# A helical minibinder against the Leptospira BrnT family toxin

The binder covered a patch of the Leptospira BrnT family toxin made up of the N-terminal strand, two helices and neighbouring loops. Aromatic and aliphatic side chains lay across this surface, with charged residues around them. All structures and binding effects described here were inferred by computation, and none was observed in an experiment.

Target sequence: MRFEWDIEKERINIQKHDLSFGEALLVFAAPRTIYISDPDHSIGEVREIALGMIENITIAVVIFVDRTQNDEEIKRIISARPASNSEKAQYYSTDI

Starting binder sequence: MNNILSPRERKEIRKILEIVLSYVEMYRRQGISPEEFEKALKRFLSRFPDNPDMLEAIMEIFKQ

Backbone model:
Amino acid sequence: MRFEWDIEKERINIQKHDLSFGEALLVFAAPRTIYISDPDHSIGEVREIALGMIENITIAVVIFVDRTQNDEEIKRIISARPASNSEKAQYYSTDI
Amino acid sequence: MNNILSPRERKEIRKILEIVLSYVEMYRRQGISPEEFEKALKRFLSRFPDNPDMLEAIMEIFKQ
């Protein structure tokens, strides 16, 4: 599995949310991450949401697109931010 | 000192290494200076206990 993103969008995301896209990738290493498909907002590419823990401290919402190119799975990071209180509640209420 | 890692810990470490390699590849391809990459890498590594050998090793990979 490989990742890609726009570094300028990452700089903007750091200024806005104090969260880099590299740090955001830690949700994909976390065992309890929740994946939510967003087909109604998927224009041209299937857009997905990862709601997961970074380092057992920060719950983050990571928006990404899953791509397959030349039999390789690639995740393109679109945005990342800390979860809202309602999203944290969703994370903790989704058991097992 | 030798540490034996659980299967879960080994899987998590492998994923973290994939993340670090993604950082190196993305920044190097776009011509980001070693100084700017070092700032980003230090921010990322601050999520983990200090390991100055890891910082040096990753910076050497970036500069190649």

The 64-residue binder met the toxin mainly through its first two helices. Each mutant was built from, and compared with, the best design so far, called the template. All mutations were in the binder, and residues of the toxin are marked as the target's.

## The surface around target Trp5 and its borders

The first mutant carried p.Tyr23Asn + p.Met26Tyr in helix 1. Tyr23 had rested against target Trp5 and Gly22 and hydrogen-bonded to target Ser20, while Met26 had lain on target Glu4 and Trp5. The pair scored below the template and was dropped. No reliable binding pose emerged. Lost nonpolar contact at position 23 or crowding at position 26 could have been responsible, but the effects were not separated.

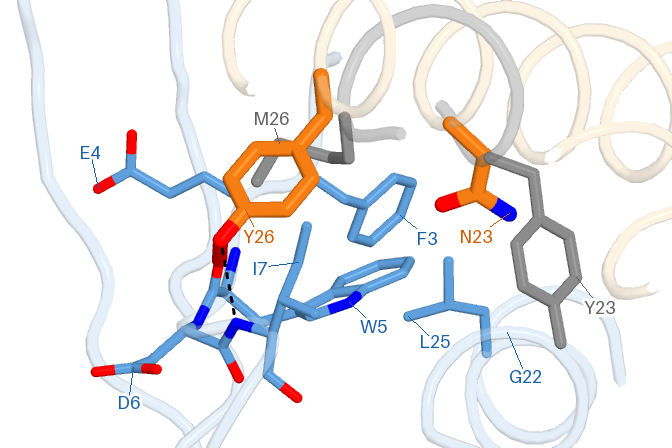
Mutations p.Tyr23Asn + p.Met26Tyr near target Glu4, Trp5 and Gly22, with old side chains in gray, new ones in orange and target residues in blue. Only one of the repeated predictions is pictured each time, with dashes for its possible hydrogen bonds; some don't hold up in repeat predictions, and the text doesn't count them.

In p.Lys15Arg + p.Glu36Leu, the helix 1 lysine had touched target Ala29, and the helix 2 glutamate had formed a salt bridge with target Arg11. The combination was expected to reduce affinity. The mutant could not be placed with confidence; removal of the salt bridge was one plausible cause, though the bulkier arginine may also have contributed.

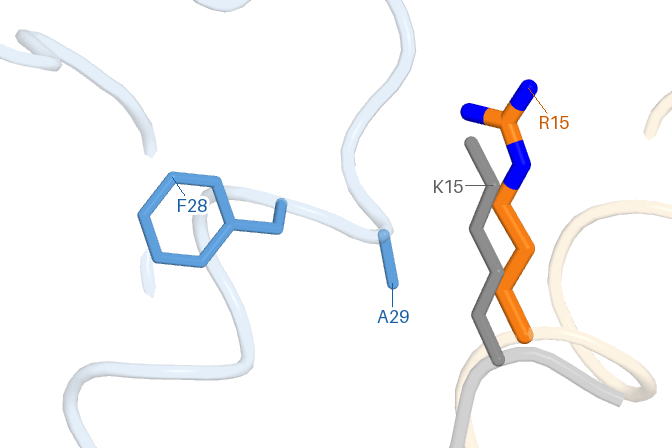
Mutation p.Lys15Arg beside target Phe28 and Ala29.

Glu18, on helix 1, only grazed target Met1. With p.Glu18Ile, the design scored about level with the template, which was retained. Isoleucine made the same marginal contact, suggesting that this position lay too far out to matter much. Elsewhere, binder Arg47 picked up contact with target Ile57.

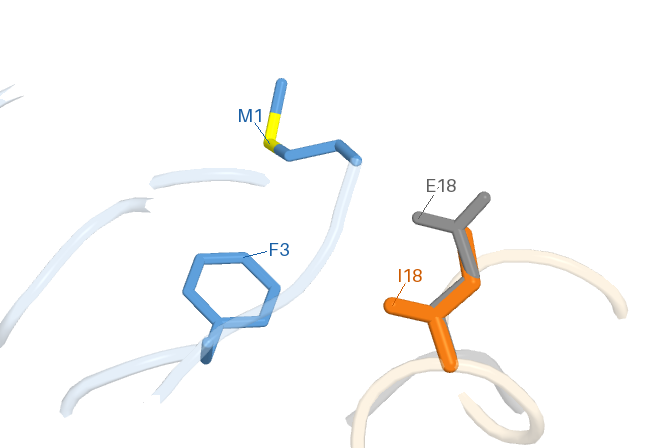
Mutation p.Glu18Ile with target Met1 and Phe3.

Mutation p.Arg43Glu reversed the charge of a helix 2 residue that had paired with target Asp18 and leaned on target Glu23. It scored below the template. There was no dependable pose to inspect, but a carboxylate facing these acidic residues would probably have been repelled.

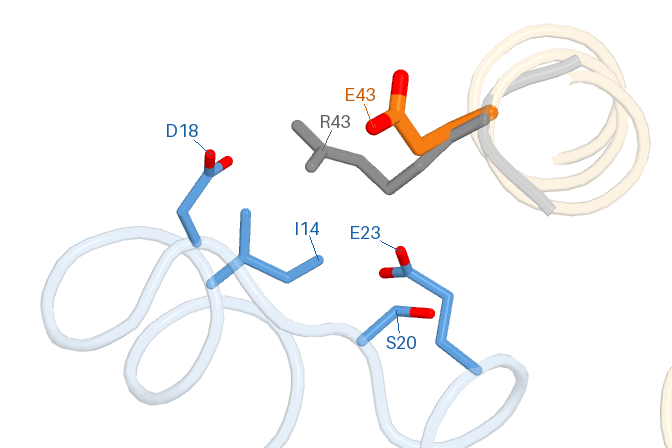
Mutation p.Arg43Glu near target Asp18, Ser20 and Glu23.

Next, p.Tyr23Met replaced the ring that lay on target Trp5 and Gly22, along with its hydrogen bond to target Ser20. This was expected to enhance affinity, and the mutant became the template. Met23 stayed against target Gly22, binder Tyr27 gained contact with target Trp5, and binder Met26 traded target Glu4 for Ile7. Glycine leaves a shallow space on a helix surface, and a flexible nonpolar chain may have fitted it better while letting its neighbours settle.

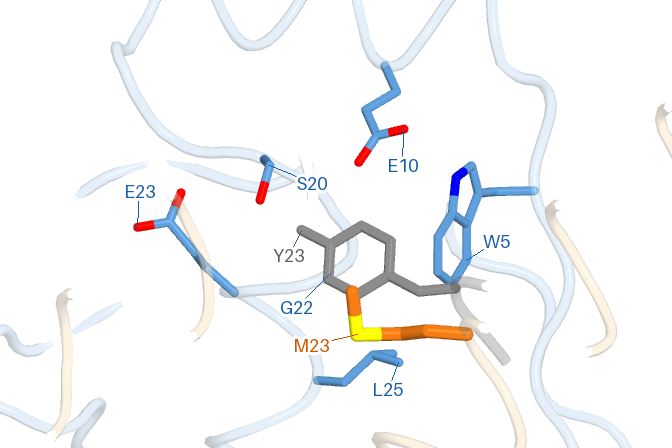
Mutation p.Tyr23Met among target Trp5, Ser20 and Gly22.

## The charged residues facing helix 2

Mutation p.Glu36Val removed the binder's salt bridge partner for target Arg11. The mutant scored below the new template. Val36 made no lasting contact with the toxin, and binder Arg47 and Phe48 lost their respective contacts with target Leu26 and Glu55. Helix 1 made some new contacts, but these apparently did not compensate for the missing charge pair.

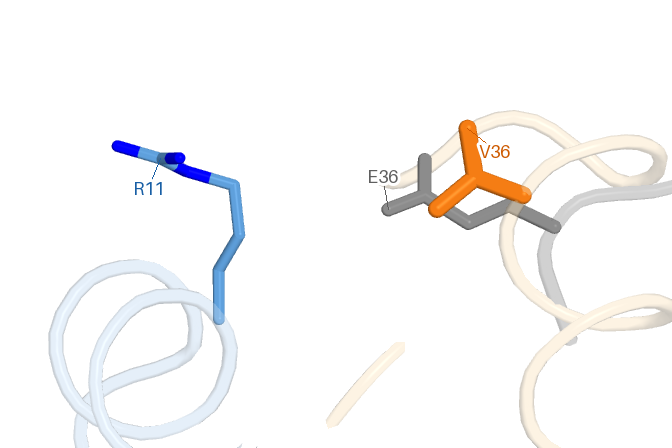
Mutation p.Glu36Val opposite target Arg11.

In this template, Arg43 formed salt bridges with target Asp18 and Glu23. Shortening it with p.Arg43Ser was expected to reduce affinity greatly, and the binder's placement became uncertain. Since a neutral residue had now fared poorly as well as an acidic one, the site seemed to need arginine's reach and positive charge, beyond simply avoiding repulsion.

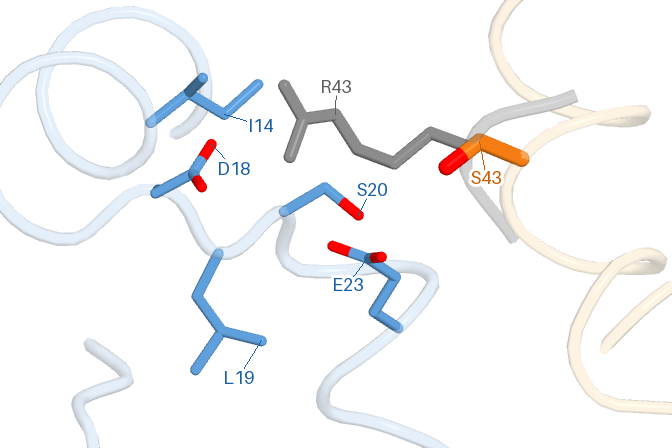
Mutation p.Arg43Ser near target Asp18, Leu19 and Glu23.

The mutant p.Tyr27Asn + p.Arg47Leu altered both interface helices. Tyr27 had covered target Trp5 and Ile7 and hydrogen-bonded to target Glu10. Arg47 had formed a salt bridge with target Glu23, touched target Leu26, Ile54 and Glu55, and hydrogen-bonded to the backbone of the last. The pair scored above the template, and both mutations were carried forward.

Asn27 only brushed target Ile7, whereas Leu47 sat against target Ile57 and made a backbone hydrogen bond to target Asn56. Binder Ser22 and Met23 gained contact with target Trp5, and Met26 shifted from target Ile7 back to Glu4. A nonpolar partner for target Ile57 may have helped, as may the room left by the tyrosine, but neither mutation could be credited alone.

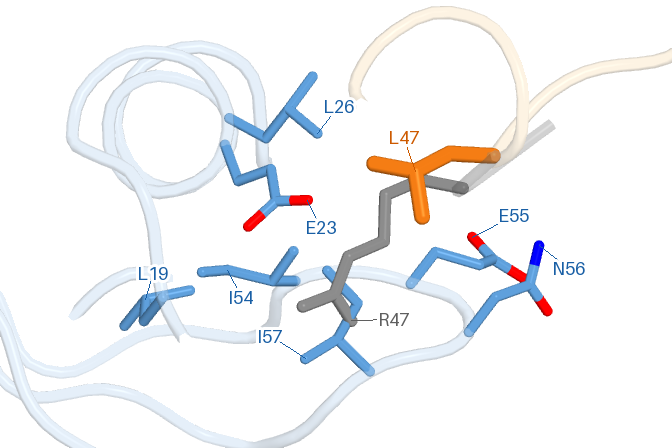
Mutation p.Arg47Leu among target Glu23, Glu55, Asn56 and Ile57.

## The target's N-terminal strand and adjoining loop

Mutation p.Gln30Lys changed a helix 1 residue that had hydrogen-bonded to the backbone of target Trp5 and Ile7 and lain against target Asp6 and Ile7. It scored far below the template and gave no trustworthy pose. A glutamine amide can both donate and accept hydrogen bonds, whereas a lysine side chain only donates, so lysine probably could not match this stretch of exposed backbone.

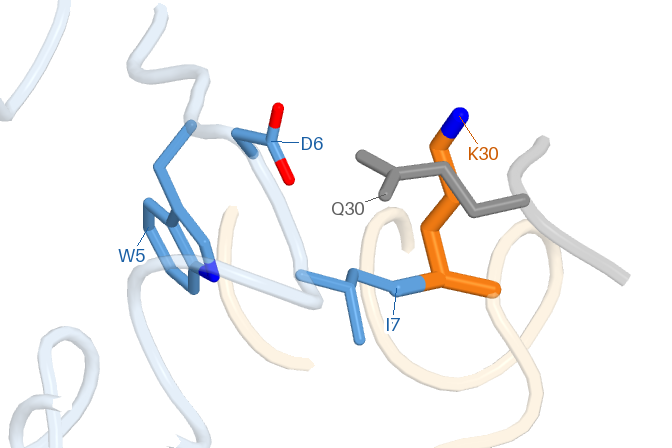
Mutation p.Gln30Lys alongside target Trp5, Asp6 and Ile7.

One helical turn away, p.Met26Ile replaced the methionine lying on target Glu4 and Trp5. This mutation was expected to enhance affinity greatly and entered the template. Ile26 kept those contacts and added target Phe3. Further along the helix, binder Lys15 gained contact with target Leu26 and a salt bridge with target Glu55, while Ser22 left target Trp5. The compact, branched side chain may have seated the whole helix more favorably against the toxin.

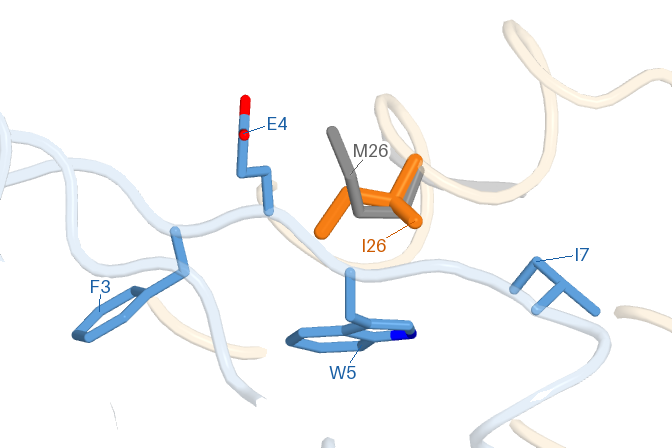
Mutation p.Met26Ile against target Phe3, Glu4 and Trp5.

## The patch around target Leu25 and Leu26

In p.Ile19Leu + p.Leu47Lys, Ile19 of helix 1 had contacted target Leu25 and Leu26, and Leu47 had engaged target Asn56 and Ile57. The mutant scored far below the template. Leu19 kept its partners and added target Phe3, and Lys47 formed salt bridges with target Glu23 and Glu55, but binder Lys15 lost its hold on target Leu26 and Glu55. The new contacts seemed to be worth less than those displaced, although this pair alone could not show which mutation was responsible.

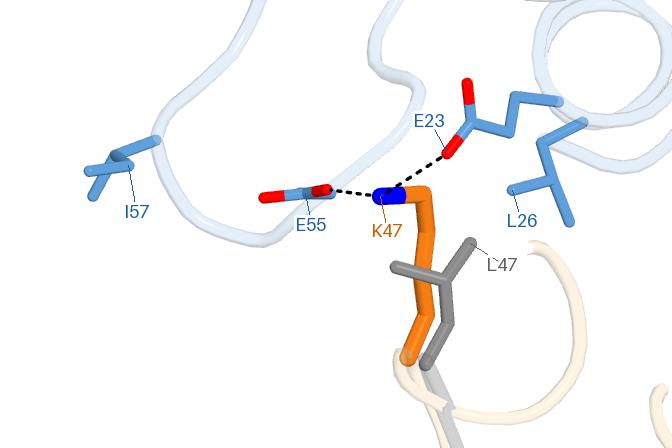
Mutation p.Leu47Lys with target Glu23, Leu26, Glu55 and Ile57.

The pair p.Phe48Leu + p.Leu55Gln changed a loop phenylalanine resting on target Leu26 and a helix 3 leucine with no persistent target contact. Together they were expected to reduce affinity sharply. Leu48 scarcely reached target Leu26, and Gln55 stayed off the interface. Binder Lys15 again lost target Leu26 and Glu55, and Leu47 lost its hydrogen bond to target Asn56. Thinner packing was a likely cause, though the glutamine might also have disturbed the binder's own fold.

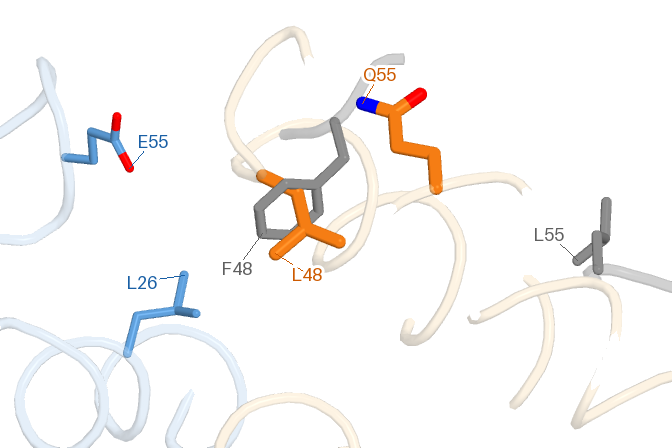
Mutations p.Phe48Leu + p.Leu55Gln, shown with target Leu26 and Glu55.

Phe44, on helix 2, spread its ring across target Gly22, Glu23 and Leu26. The p.Phe44Leu mutant scored far below the template. Leucine only skimmed those residues, and the same Lys15 and Leu47 interactions disappeared. A broad aromatic face probably covered this shallow part of the target helix in a way that a smaller, forked side chain could not.

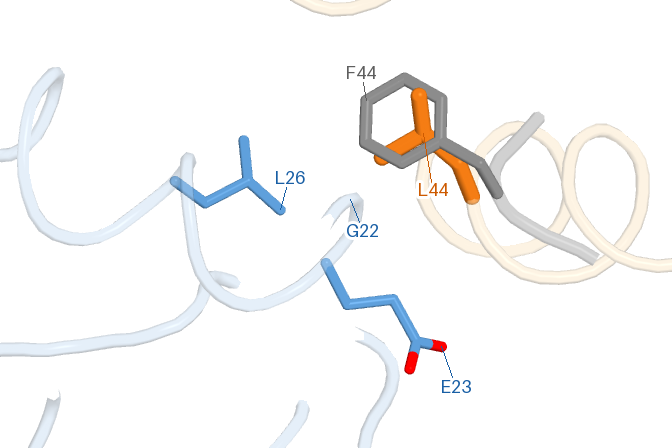
Mutation p.Phe44Leu over target Gly22, Glu23 and Leu26.

Mutation p.Ser22Phe put a ring where a helix 1 serine had lightly touched target Phe3 and Leu25. It was expected to reduce affinity by a wide margin. No convincing complex was predicted. The serine's light contact may have reflected a narrow gap between the proteins, with too little room for phenylalanine.

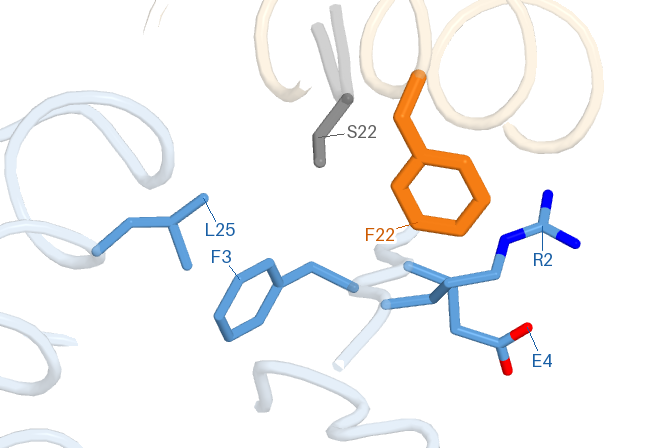
Mutation p.Ser22Phe, laid onto the template's pose, near target Arg2, Phe3 and Leu25.

## The flanks at target Glu55 and Phe3

On its own, p.Leu47Lys replaced the leucine that touched target Ile57 and made a backbone hydrogen bond to target Asn56. It scored far below the template. Lys47 exchanged those interactions for salt bridges with target Glu23 and Glu55, while binder Lys15 lost target Leu26 and Glu55. The lysines may have competed for the same glutamate, and nonpolar contact with target Ile57 appeared more useful here than added charge pairing.

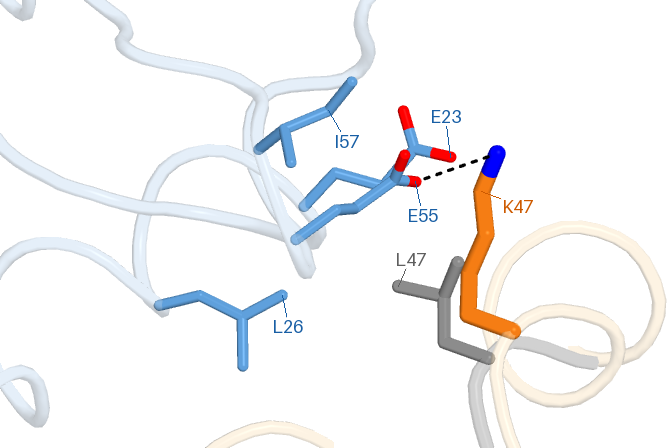
Mutation p.Leu47Lys near target Glu23, Glu55 and Ile57.

The single mutation p.Ile19Leu moved the branch point of the side chain lying on target Leu25 and Leu26. It was expected to reduce affinity substantially. Unlike the earlier double mutant containing it, this one had no well-defined pose, so contacts could not explain the result. Because the two residues are isomers, shape was probably the deciding property.

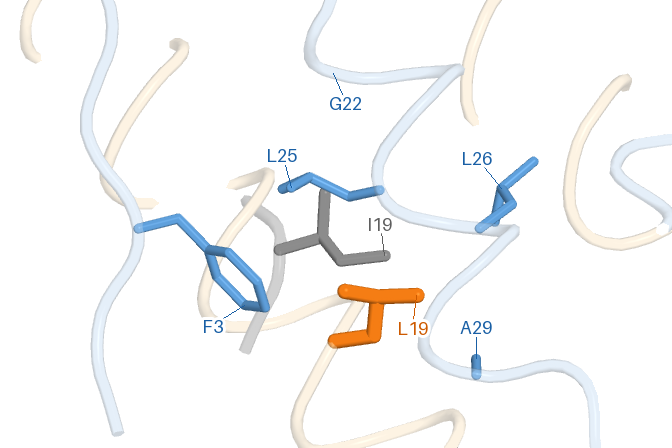
Mutation p.Ile19Leu among target Phe3, Leu25 and Leu26.

With p.Ser22Asn, the serine at the edge of target Phe3 and Leu25 became a somewhat larger polar residue. The mutant scored far below the template and could not be positioned reliably. Asparagine and phenylalanine differ in chemistry but are both bigger than serine, which pointed to a size limit at this position.

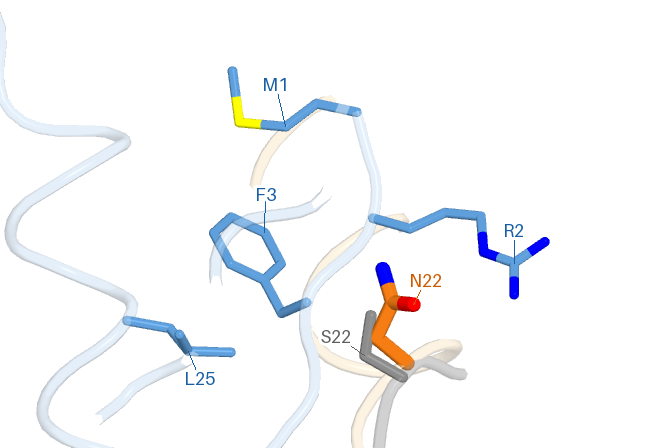
Mutation p.Ser22Asn beside target Met1, Arg2, Phe3 and Leu25.

Mutation p.Phe48Leu, this time alone, removed the ring that rested on target Leu26. It was expected to reduce affinity greatly. Leu48 made only glancing contact, binder Phe44 lost target Glu23, and Lys15 lost target Leu26 and Glu55. New contacts from binder Ile19 and Ser22 to target Phe3 did not make up for this. The ring seemed to help hold the binder in position, and its loss was costly even with helix 3 unchanged.

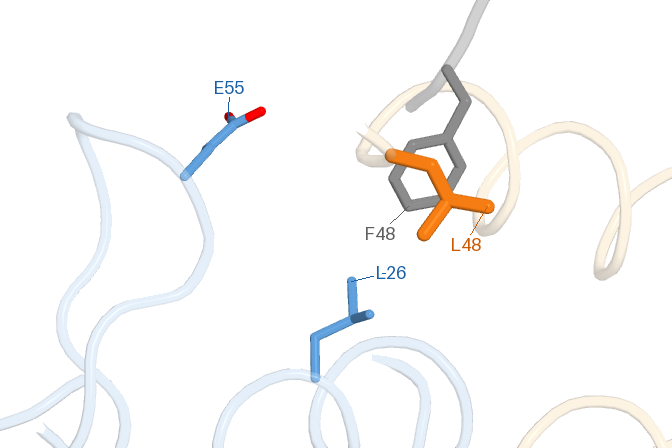
Mutation p.Phe48Leu next to target Leu26 and Glu55.

In p.Glu12Lys + p.Leu47Lys, Glu12 of helix 1 had sat near the like charge of target Glu55, and Leu47 had met target Asn56 and Ile57. This mutant scored far below the template. Lys12 formed no salt bridge and merely grazed target Ala29, while Lys47 paired with target Glu23. Binder Lys15 lost target Leu26 and Glu55, and Met23 lost target Gly22. Lys47 could plausibly account for the drop, leaving the effect of the charge reversal at position 12 unresolved.

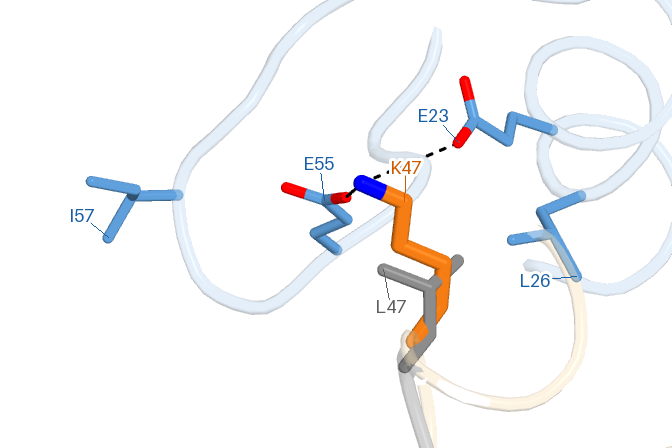
Mutation p.Leu47Lys beside target Glu23, Leu26 and Glu55.

## The whole interface

The best design carried p.Tyr23Met + p.Met26Ile + p.Tyr27Asn + p.Arg47Leu. It scored far above the starting binder, and its interface was predicted with confidence.

Final binder sequence: MNNILSPRERKEIRKILEIVLSMVEINRRQGISPEEFEKALKRFLSLFPDNPDMLEAIMEIFKQ

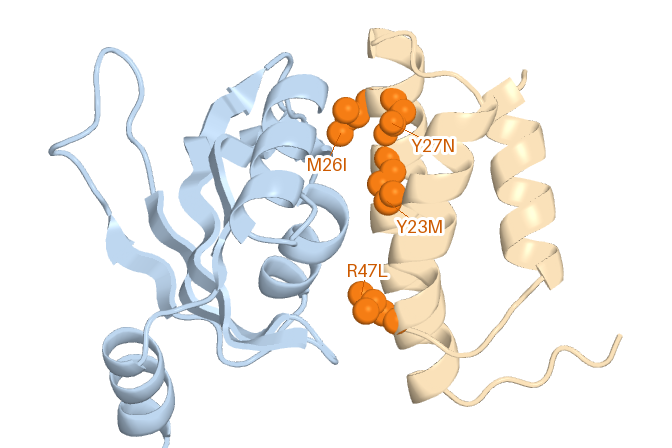
The final complex, with the target in pale blue, the binder in pale orange and side chains that differ from the start as orange spheres.

The predictions favored a closely fitted nonpolar centre. On helix 1, this meant isoleucine at position 19 against target Leu25 and Leu26, methionine at 23 over target Trp5 and Gly22, and isoleucine at 26 along target Phe3 to Trp5, with a small serine at 22. Phenylalanines at binder positions 44 and 48 covered target Leu26, and leucine at 47 met target Ile57.

Around that centre, the predictions favored specific polar partners: Gln30 for the backbone of target Trp5 and Ile7, Arg43 for target Asp18 and Glu23, and Glu36, which had paired with target Arg11 in earlier templates. Binder Lys15 and Glu25 formed salt bridges with target Glu55 and Arg2, respectively, although neither was tested alone.

The changes to avoid, by these predictions, were added bulk at binder position 22, leucine at 19, 44 or 48, loss of the charge at 36 or 43, and lysine at 30 or 47. Side-chain shape appeared to matter as much as chemical class, and a new salt bridge was no guarantee of higher predicted affinity when it displaced existing contacts.